# Mutations in a minibinder against a bacterial response regulator

The target is a response regulator from a Gammaproteobacteria bacterium.

Target sequence: MTVAAGDTKSVLIVDDDASLRQMLCWAFEDKGYYTWGAGDSASAIDAVRGLSFSFALIDYHLPDGDGLTLMQLLKSHAPRLRLVLMSGDPSTVAAALGGRNAAVTFFEKPVPVLKIDRLFLGKTQA

Starting binder: QNNFYYKFPREIFKIIFKLFKEIFKAFLEEVKKNKGKGNKKEKRRMERLIREAYKIYQELMEEED

Here is the predicted structure of the unmutated complex.
């Protein structure tokens, strides 16, 4: 098991596309992460309540809500959680942000796992 | 100039990845219909191939940056 007490290299991957979710889990496992997959917002919330994660990668389009709303809920529940959105439609995400200068990082699908890994590990402090 | 890498990187990899995703999705649906019975070795072999292909795809995508 790659996750031990005090280990913070863990990522929750939220996407209703089961094949993409599995591929992303494999890619992050290859980078040394403990991974957990969730197919919707409700499952993601349950996972955060039952398990500890340092990072999350969240699809903007989910069957039970949008990923931005989920991100805000998860952040309020786990304030140290570092989150990234992903989208197959980056213009919709930009419109949802409404030009606000929110510190919301997102990537267009297919997402670059190595860049996300560097982002997760490189921005763990202020 | 080396047109092979510059013409093919992002767009070709998007197409290949989309096809890969559809094949894997179809494979997962077939496994679900069979309730996990049957060819467990072939299932694991296919998953390993897809995992390795996705790893190579990610490495090639990163070389563009």
């Amino acid at each position: 098991m790659t996750v031990a007490a005090g280990d913070t290299k863990s990522v929750l991957i939220v996407d209703d596309d089961a094949s993409l979710r599995q591929m992303l889990c494999w890619a992050f496992e290859d980078k040394g992460y403990y991974t957990w997959g969730a197919g919707d917002s409700a499952s993601a919330i349950d996972a955060v309540r039952g398990l500890s994660f340092s990072f999350a990668l969240i699809d903007y389009h989910l069957p039970d809500g949008d990923g931005l709303t989920l991100m805000q809920l998860l952040k309020s529940h786990a304030p140290r959680l570092r989150l990234v959105l992903m989208s197959g439609d980056p213009s919709t995400v930009a419109a949802a942000l409404g030009g606000r200068n929110a510190a919301v990082t997102f990537f267009e699908k297919p997402v670059p796992v190595l860049k996300i890994d560097r982002l997760f590990l490189g921005k763990t402090q202020a | 100039q080396n047109n092979f890498y510059y013409k093919f990187p992002r767009e070709i990899f998007k197409i290949i990845f989309k096809l890969f995703k559809e094949i894997f999705k179809a494979f997962l649906e077939e496994v679900k219909k069979n309730k996990g019975k049957g060819n467990k070795k072939e299932k694991r072999r296919m998953e390993r191939l897809i995992r390795e292909a996705y790893k190579i795809y990610q490495e090639l995508m990163e070389e563009e940056d």

All structures and effects on binding are computed estimates, not measurements.

## Lys55 to Arg, Gln58 to Leu

Both positions lie in the second helix of the starting binder, which has no reliable docked position. With these mutations, it is predicted to interact more strongly with the target. Arg55 forms a salt bridge with target Asp30, and Leu58 rests against target Val113, plausibly providing a nonpolar anchor. Both are carried forward.

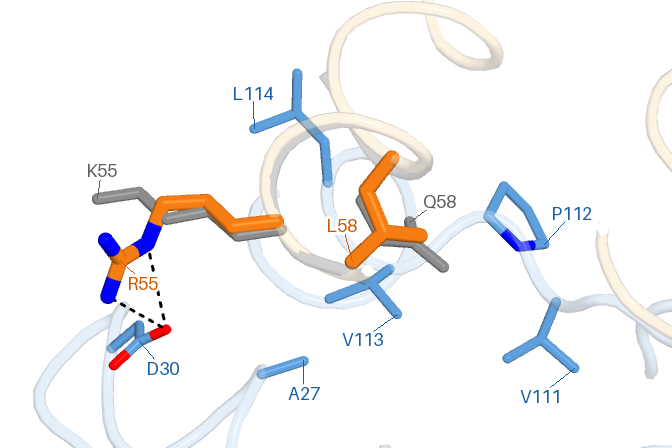
Binder positions 55 and 58 near target Asp30 and Val113, with old side chains gray, new ones orange and target residues blue. The close-ups each come from a single predicted structure, whose polar contacts are dashed; the description keeps to bonds found in a majority of the models.

## Leu58 to Asn

Binder Leu58 contacts target Val113. Predicted binding worsens with asparagine. The pose becomes uncertain, probably because a polar amide suits valine poorly. Leu58 stays.

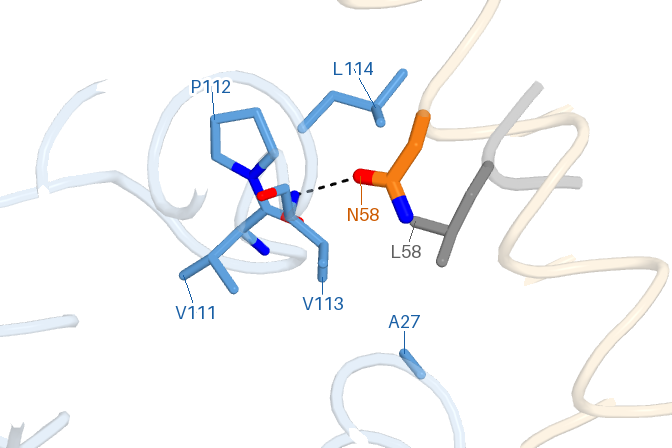
Leu58 to Asn near target Val113.

## Glu63 to Ser, Glu64 to Ala

Near the binder's C-terminus, Glu63 grazes target Leu114, while Glu64 has no lasting contact. This variant roughly matches the best design so far in predicted binding. Neither new residue engages the target, suggesting peripheral positions. The pair is not kept.

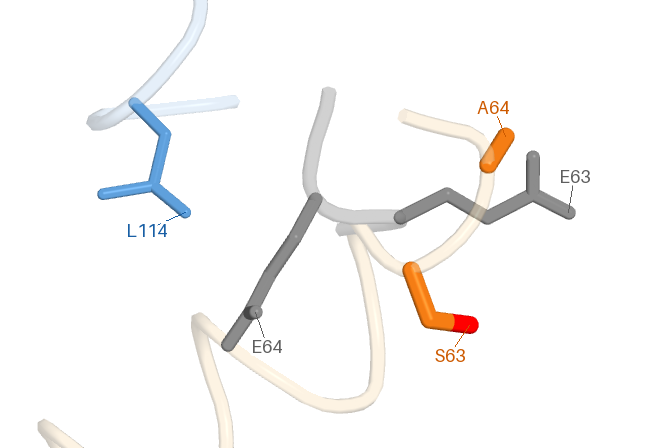
Glu63 to Ser and Glu64 to Ala, with target Leu114.

## Phe24 to Ser, Met61 to Tyr, Glu62 to Ala

Phe24, in the binder's first helix, touches target Ser19, Gln22, Met23 and Trp26. Binder Met61 brushes target Pro110, and Glu62 lies against target Pro112 to Leu114, hydrogen-bonding to the backbone of Val113 to Lys115. In the prediction, this set falls far below the best design so far and is dropped. Docking becomes unreliable. Losing the broad Phe24 contact is a plausible cause, though not an isolated one.

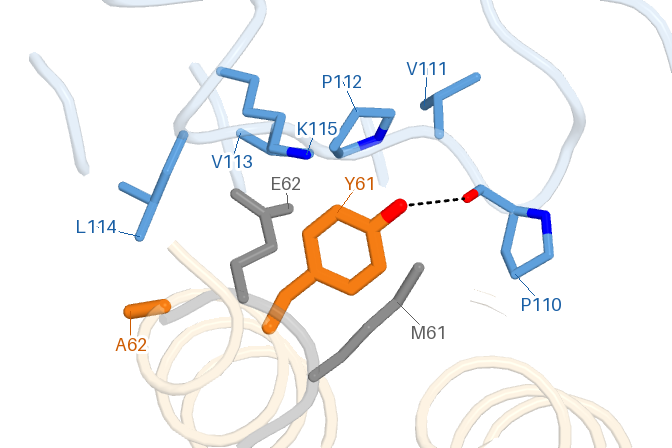
Met61 to Tyr and Glu62 to Ala beside target Pro110 to Lys115.

## Tyr54 to Gln, Leu58 to Phe

Binder Tyr54 covers target Met23 and Ala27, and Leu58 meets target Val113. According to the prediction, these mutations make the binder much worse at holding the target, and both are discarded. No dependable pose remains. Glutamine may cover the nonpolar patch poorly, or phenylalanine may crowd Val113.

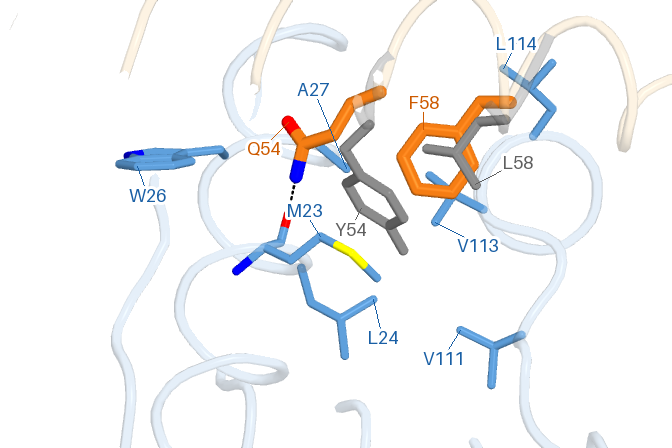
Tyr54 to Gln and Leu58 to Phe near target Met23, Ala27 and Val113.

## Phe20 to Leu

Phe20, in the binder's first helix, only skims target Met23. Leucine seems to help modelled binding and is adopted. It settles against Met23, perhaps fitting better than a rigid ring. The salt bridge from binder Arg55 to target Asp30 disappears, so it appears dispensable.

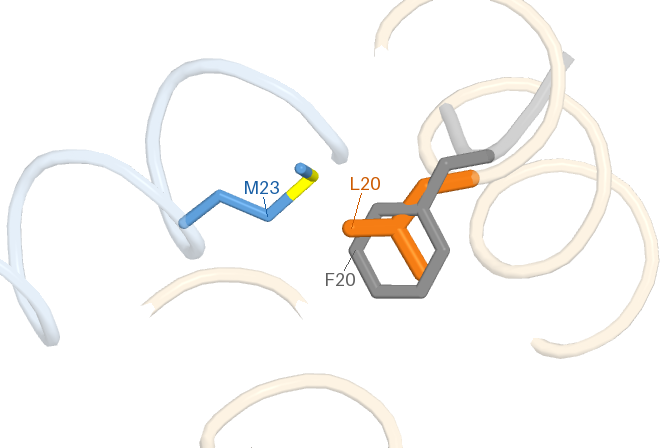
Phe20 to Leu beside target Met23.

## Phe17 to Tyr, Glu47 to Ile, Glu62 to Ala

Binder Phe17 touches target Leu20 and Pro110, Glu47 touches target Trp26, and Glu62 contacts target Val113 and Leu114, including their backbone. The variant's predicted interaction is weaker than that of the best design so far, and it is set aside. Tyr17 and Ile47 retain the earlier contacts, while Ala62 touches only Leu114. The added hydroxyl in a nonpolar site or the lost hydrogen bonds could be responsible.

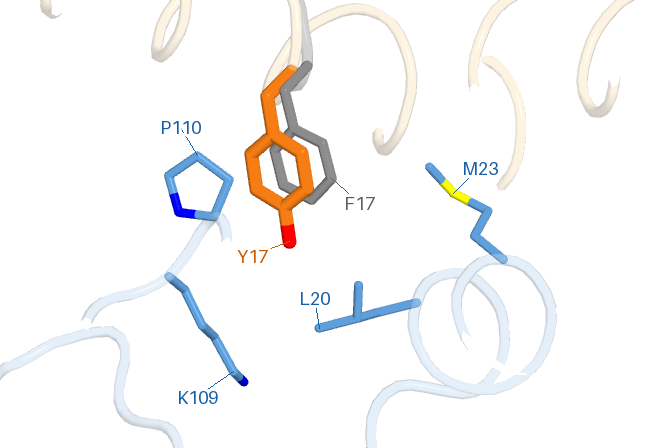
Phe17 to Tyr near target Leu20 and Pro110.

## Phe17 to Leu, Glu59 to Ile

Binder Phe17 lies against target Leu20 and Pro110, whereas Glu59 has no regular partner. Predicted binding worsens sharply, and neither mutation is kept. The pose is no longer well defined. Position 17 is the likelier cause, since leucine offers less surface than the ring.

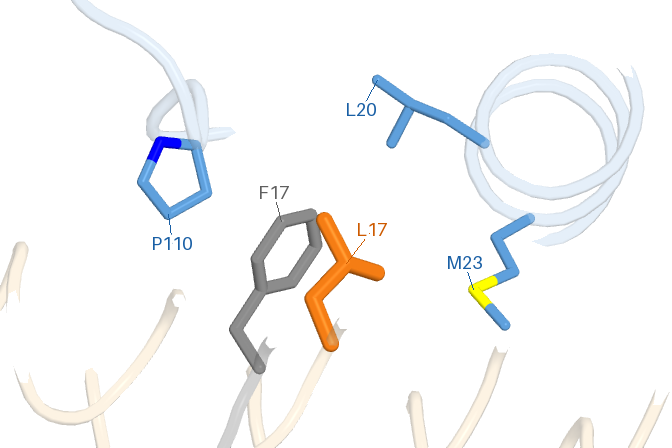
Phe17 to Leu near target Leu20, Met23 and Pro110.

## Leu58 to Asn, Glu63 to Leu

Binder Leu58 meets target Val113, and Glu63 makes no persistent contact. This variant is predicted to bind far less well than the best design so far and is dropped. Docking is again uncertain with Asn58, and Leu63 apparently cannot compensate.

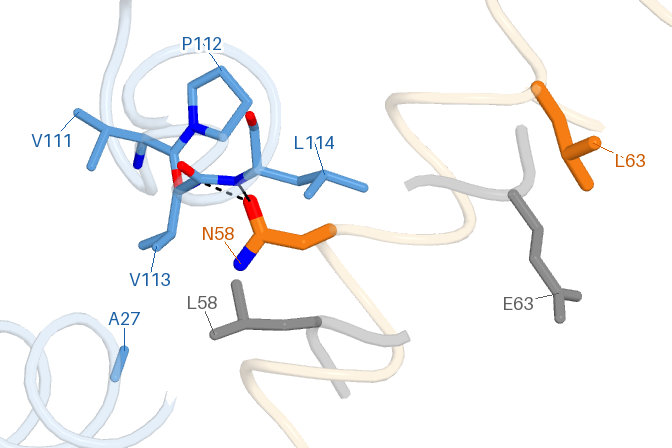
Leu58 to Asn and Glu63 to Leu near target Val113 and Leu114.

## Phe17 to Val

Binder Phe17 spans target Leu20 and Pro110. The valine variant ranks below the best design so far in predicted binding, so Phe17 stays. Val17 reaches only Pro110, and binder Leu20 and Leu28 lose target Met23 and Ser19, respectively. Binder Arg10 gains a salt bridge and a backbone hydrogen bond with target Glu108, which seemingly do not offset the lost packing.

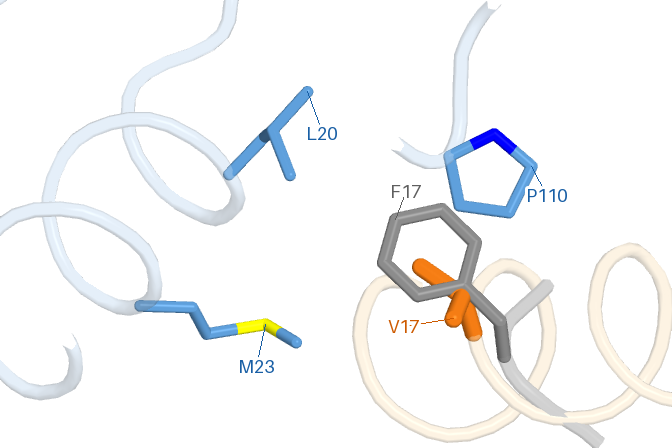
Phe17 to Val near target Leu20, Met23 and Pro110.

## Arg51 to Pro, Leu58 to Ala, Glu62 to Met

Binder Arg51 leans on target Trp26 and forms salt bridges with Glu29 and Asp30. Binder Leu58 contacts target Val113, and Glu62 contacts target Val113 and Leu114. The prediction makes this variant much worse at holding the target, and it is discarded. It lacks a reliable pose. Proline removes the charge and may distort the second helix, while alanine shrinks a nonpolar contact, but the effects cannot be separated.

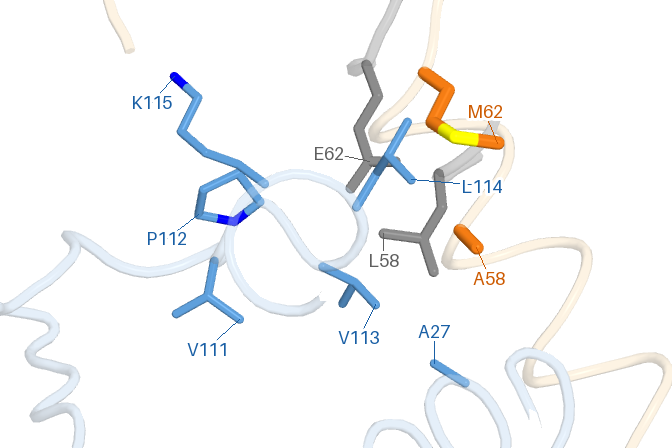
Leu58 to Ala and Glu62 to Met near target Val113 and Leu114, overlaid on the earlier pose.

## Glu47 to Asp

Glu47, in the binder's second helix, rests on target Trp26. Aspartate appears to hurt modelled binding greatly and is not kept. The pose becomes uncertain. A shorter side chain may offer the ring less nonpolar surface, though this hardly explains so large an effect.

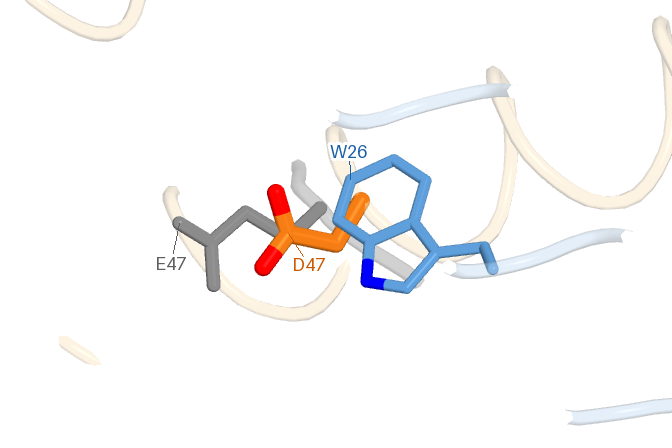
Glu47 to Asp beside target Trp26.

## Glu22 to Ala

Glu22, in the binder's first helix, has no consistent target contact. With alanine, the predicted interaction is about as strong as that of the best design so far. Ala22 likewise stays clear of the target, probably explaining the indifference. Glu22 remains.

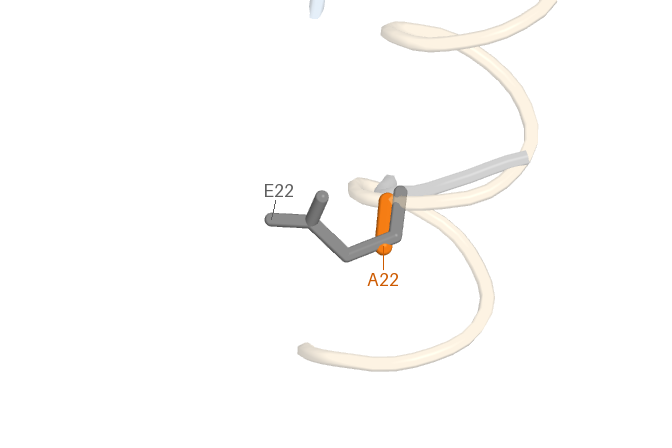
Glu22 to Ala, with no target residue close enough to draw.

## Glu47 to Asp, Tyr54 to Phe

Binder Glu47 touches target Trp26, and Tyr54 touches target Met23 and Ala27. Predicted binding worsens, though less than with Asp47 alone, and the pair is dropped. Asp47 now contacts Trp26, and Phe54 adds target Leu24 to the tyrosine's partners. A fully nonpolar ring may partly compensate for the aspartate.

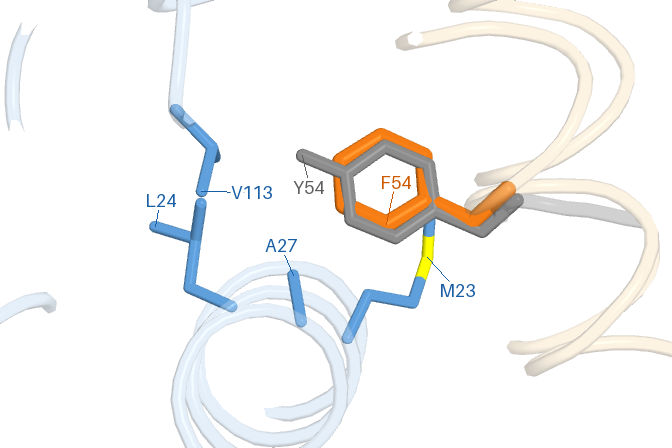
Tyr54 to Phe near target Met23, Leu24 and Ala27.

## Arg51 to Glu, Leu58 to Ser

Binder Arg51 engages target Trp26, Glu29 and Asp30, and Leu58 engages target Val113. This variant is expected to bind far more weakly than the best design so far and is discarded. No reliable pose emerges. Glu51 probably repels the acidic pair, and serine offers valine little nonpolar surface.

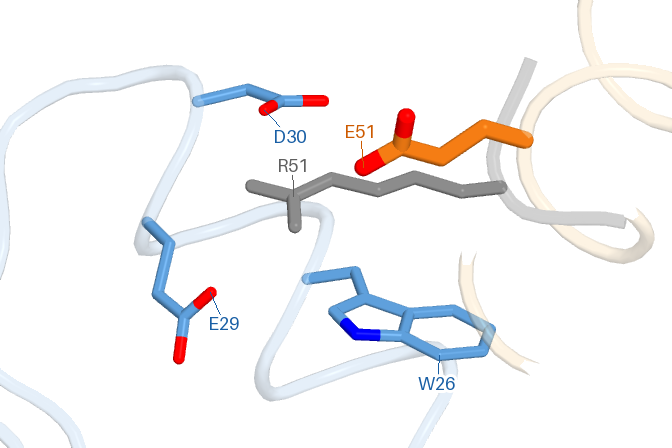
Arg51 to Glu near target Trp26, Glu29 and Asp30, overlaid on the earlier pose.

## Leu28 to Arg, Leu49 to Gly

Leu28, in the binder's first helix, touches target Ser19, while Leu49, in the second, has no lasting contact. The pair outperforms the best design so far in the prediction and is carried forward. Arg28 reaches both Ala18 and Ser19 of the target, and Gly49 makes no regular contact. Arginine's reach may explain the gain, although an indirect effect of glycine is possible.

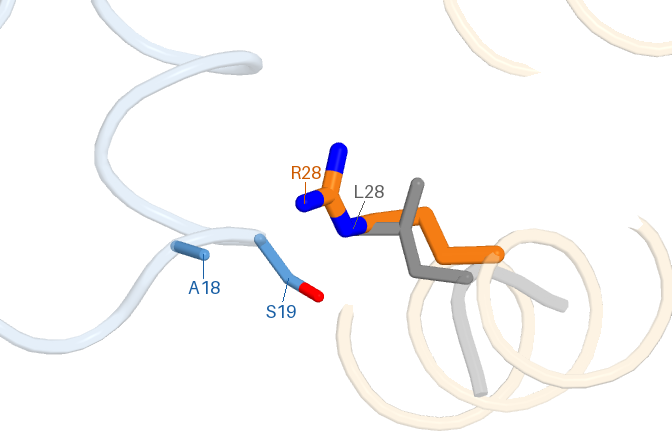
Leu28 to Arg beside target Ala18 and Ser19.

## Glu47 to Ile, Tyr57 to Trp, Glu62 to Ala

Binder Glu47 touches target Trp26, and Tyr57 grazes target Pro110. Binder Glu62 lies along target Pro112 to Leu114, with hydrogen bonds to the nearby backbone. According to the prediction, these mutations make the binder better at holding the target, and all are adopted. Ile47 keeps Trp26, Trp57 presses against Pro110, Ala62 retains only Leu114, and binder Arg28 stops packing against target Ser19. Ile47 and Ala62 earlier lost ground alongside Tyr17, so the larger ring at 57 may be responsible, though the surrounding design also differs.

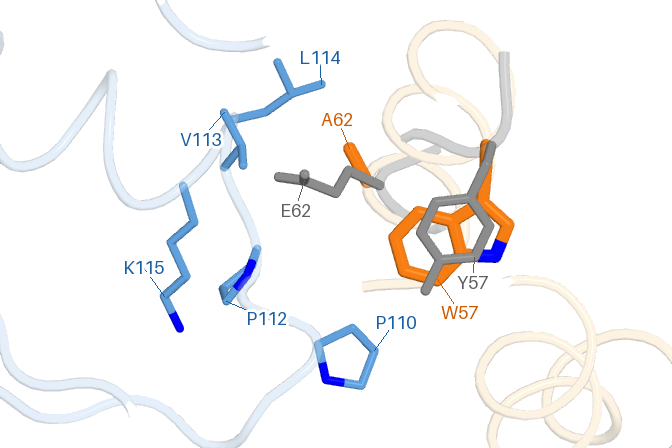
Tyr57 to Trp and Glu62 to Ala near target Pro110 and Leu114.

## Phe17 to Leu, Met61 to Tyr

Binder Phe17 contacts target Leu20, Met23 and Pro110, and Met61 contacts target Pro112. The pair seems very damaging to modelled binding and is dropped. The pose becomes uncertain, as it did when each mutation appeared in other combinations. Leucine may underfill its site, or tyrosine may crowd the target's loop.

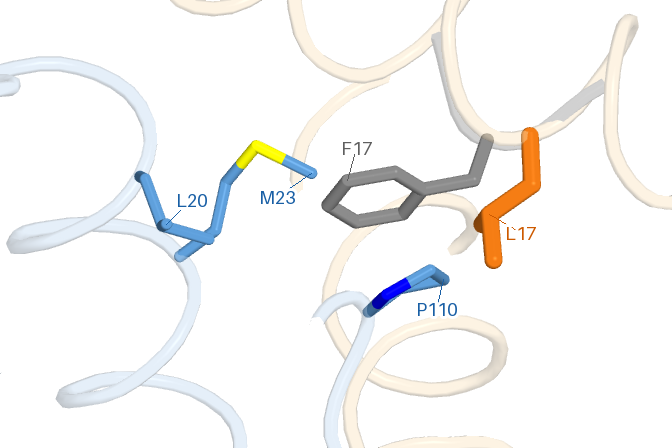
Phe17 to Leu near target Leu20, Met23 and Pro110, overlaid on the earlier pose.

## What the predictions favor

The best design overall carries Leu20, Arg28, Ile47, Gly49, Arg55, Trp57, Leu58 and Ala62. It docks confidently and is predicted to bind far better than the start.

Final binder: QNNFYYKFPREIFKIIFKLLKEIFKAFREEVKKNKGKGNKKEKRRMIRGIREAYRIWLELMAEED

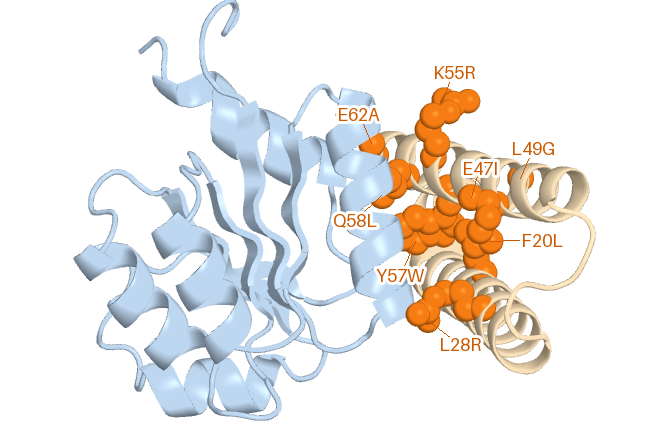
The final complex, with the target pale blue, the binder pale orange and mutated side chains as orange spheres.

The predictions favor a nonpolar center. Binder Phe17, Leu20, Phe24 and Tyr54 gather around target Met23, and Phe24 and Ile47 meet target Trp26. Binder Trp57, Met61, Leu58 and Ala62 cover target Pro110, Pro112, Val113 and Leu114, respectively. Basic side chains suit the edges: binder Arg51 pairs with target Glu29 and Asp30, Lys14 with Glu108, and Lys21 with Asp17, while Arg28 hydrogen-bonds to Ser19.

Among single mutations, the predictions disfavor valine at binder position 17, aspartate at 47 and asparagine at 58. Combined mutations also argue, less directly, against replacing Phe17 or Leu58 with the other residues tried, removing the rings at 24 or 54, losing the positive charge at 51, or placing tyrosine at 61. Binder positions 22, 63 and 64 appear to contribute little.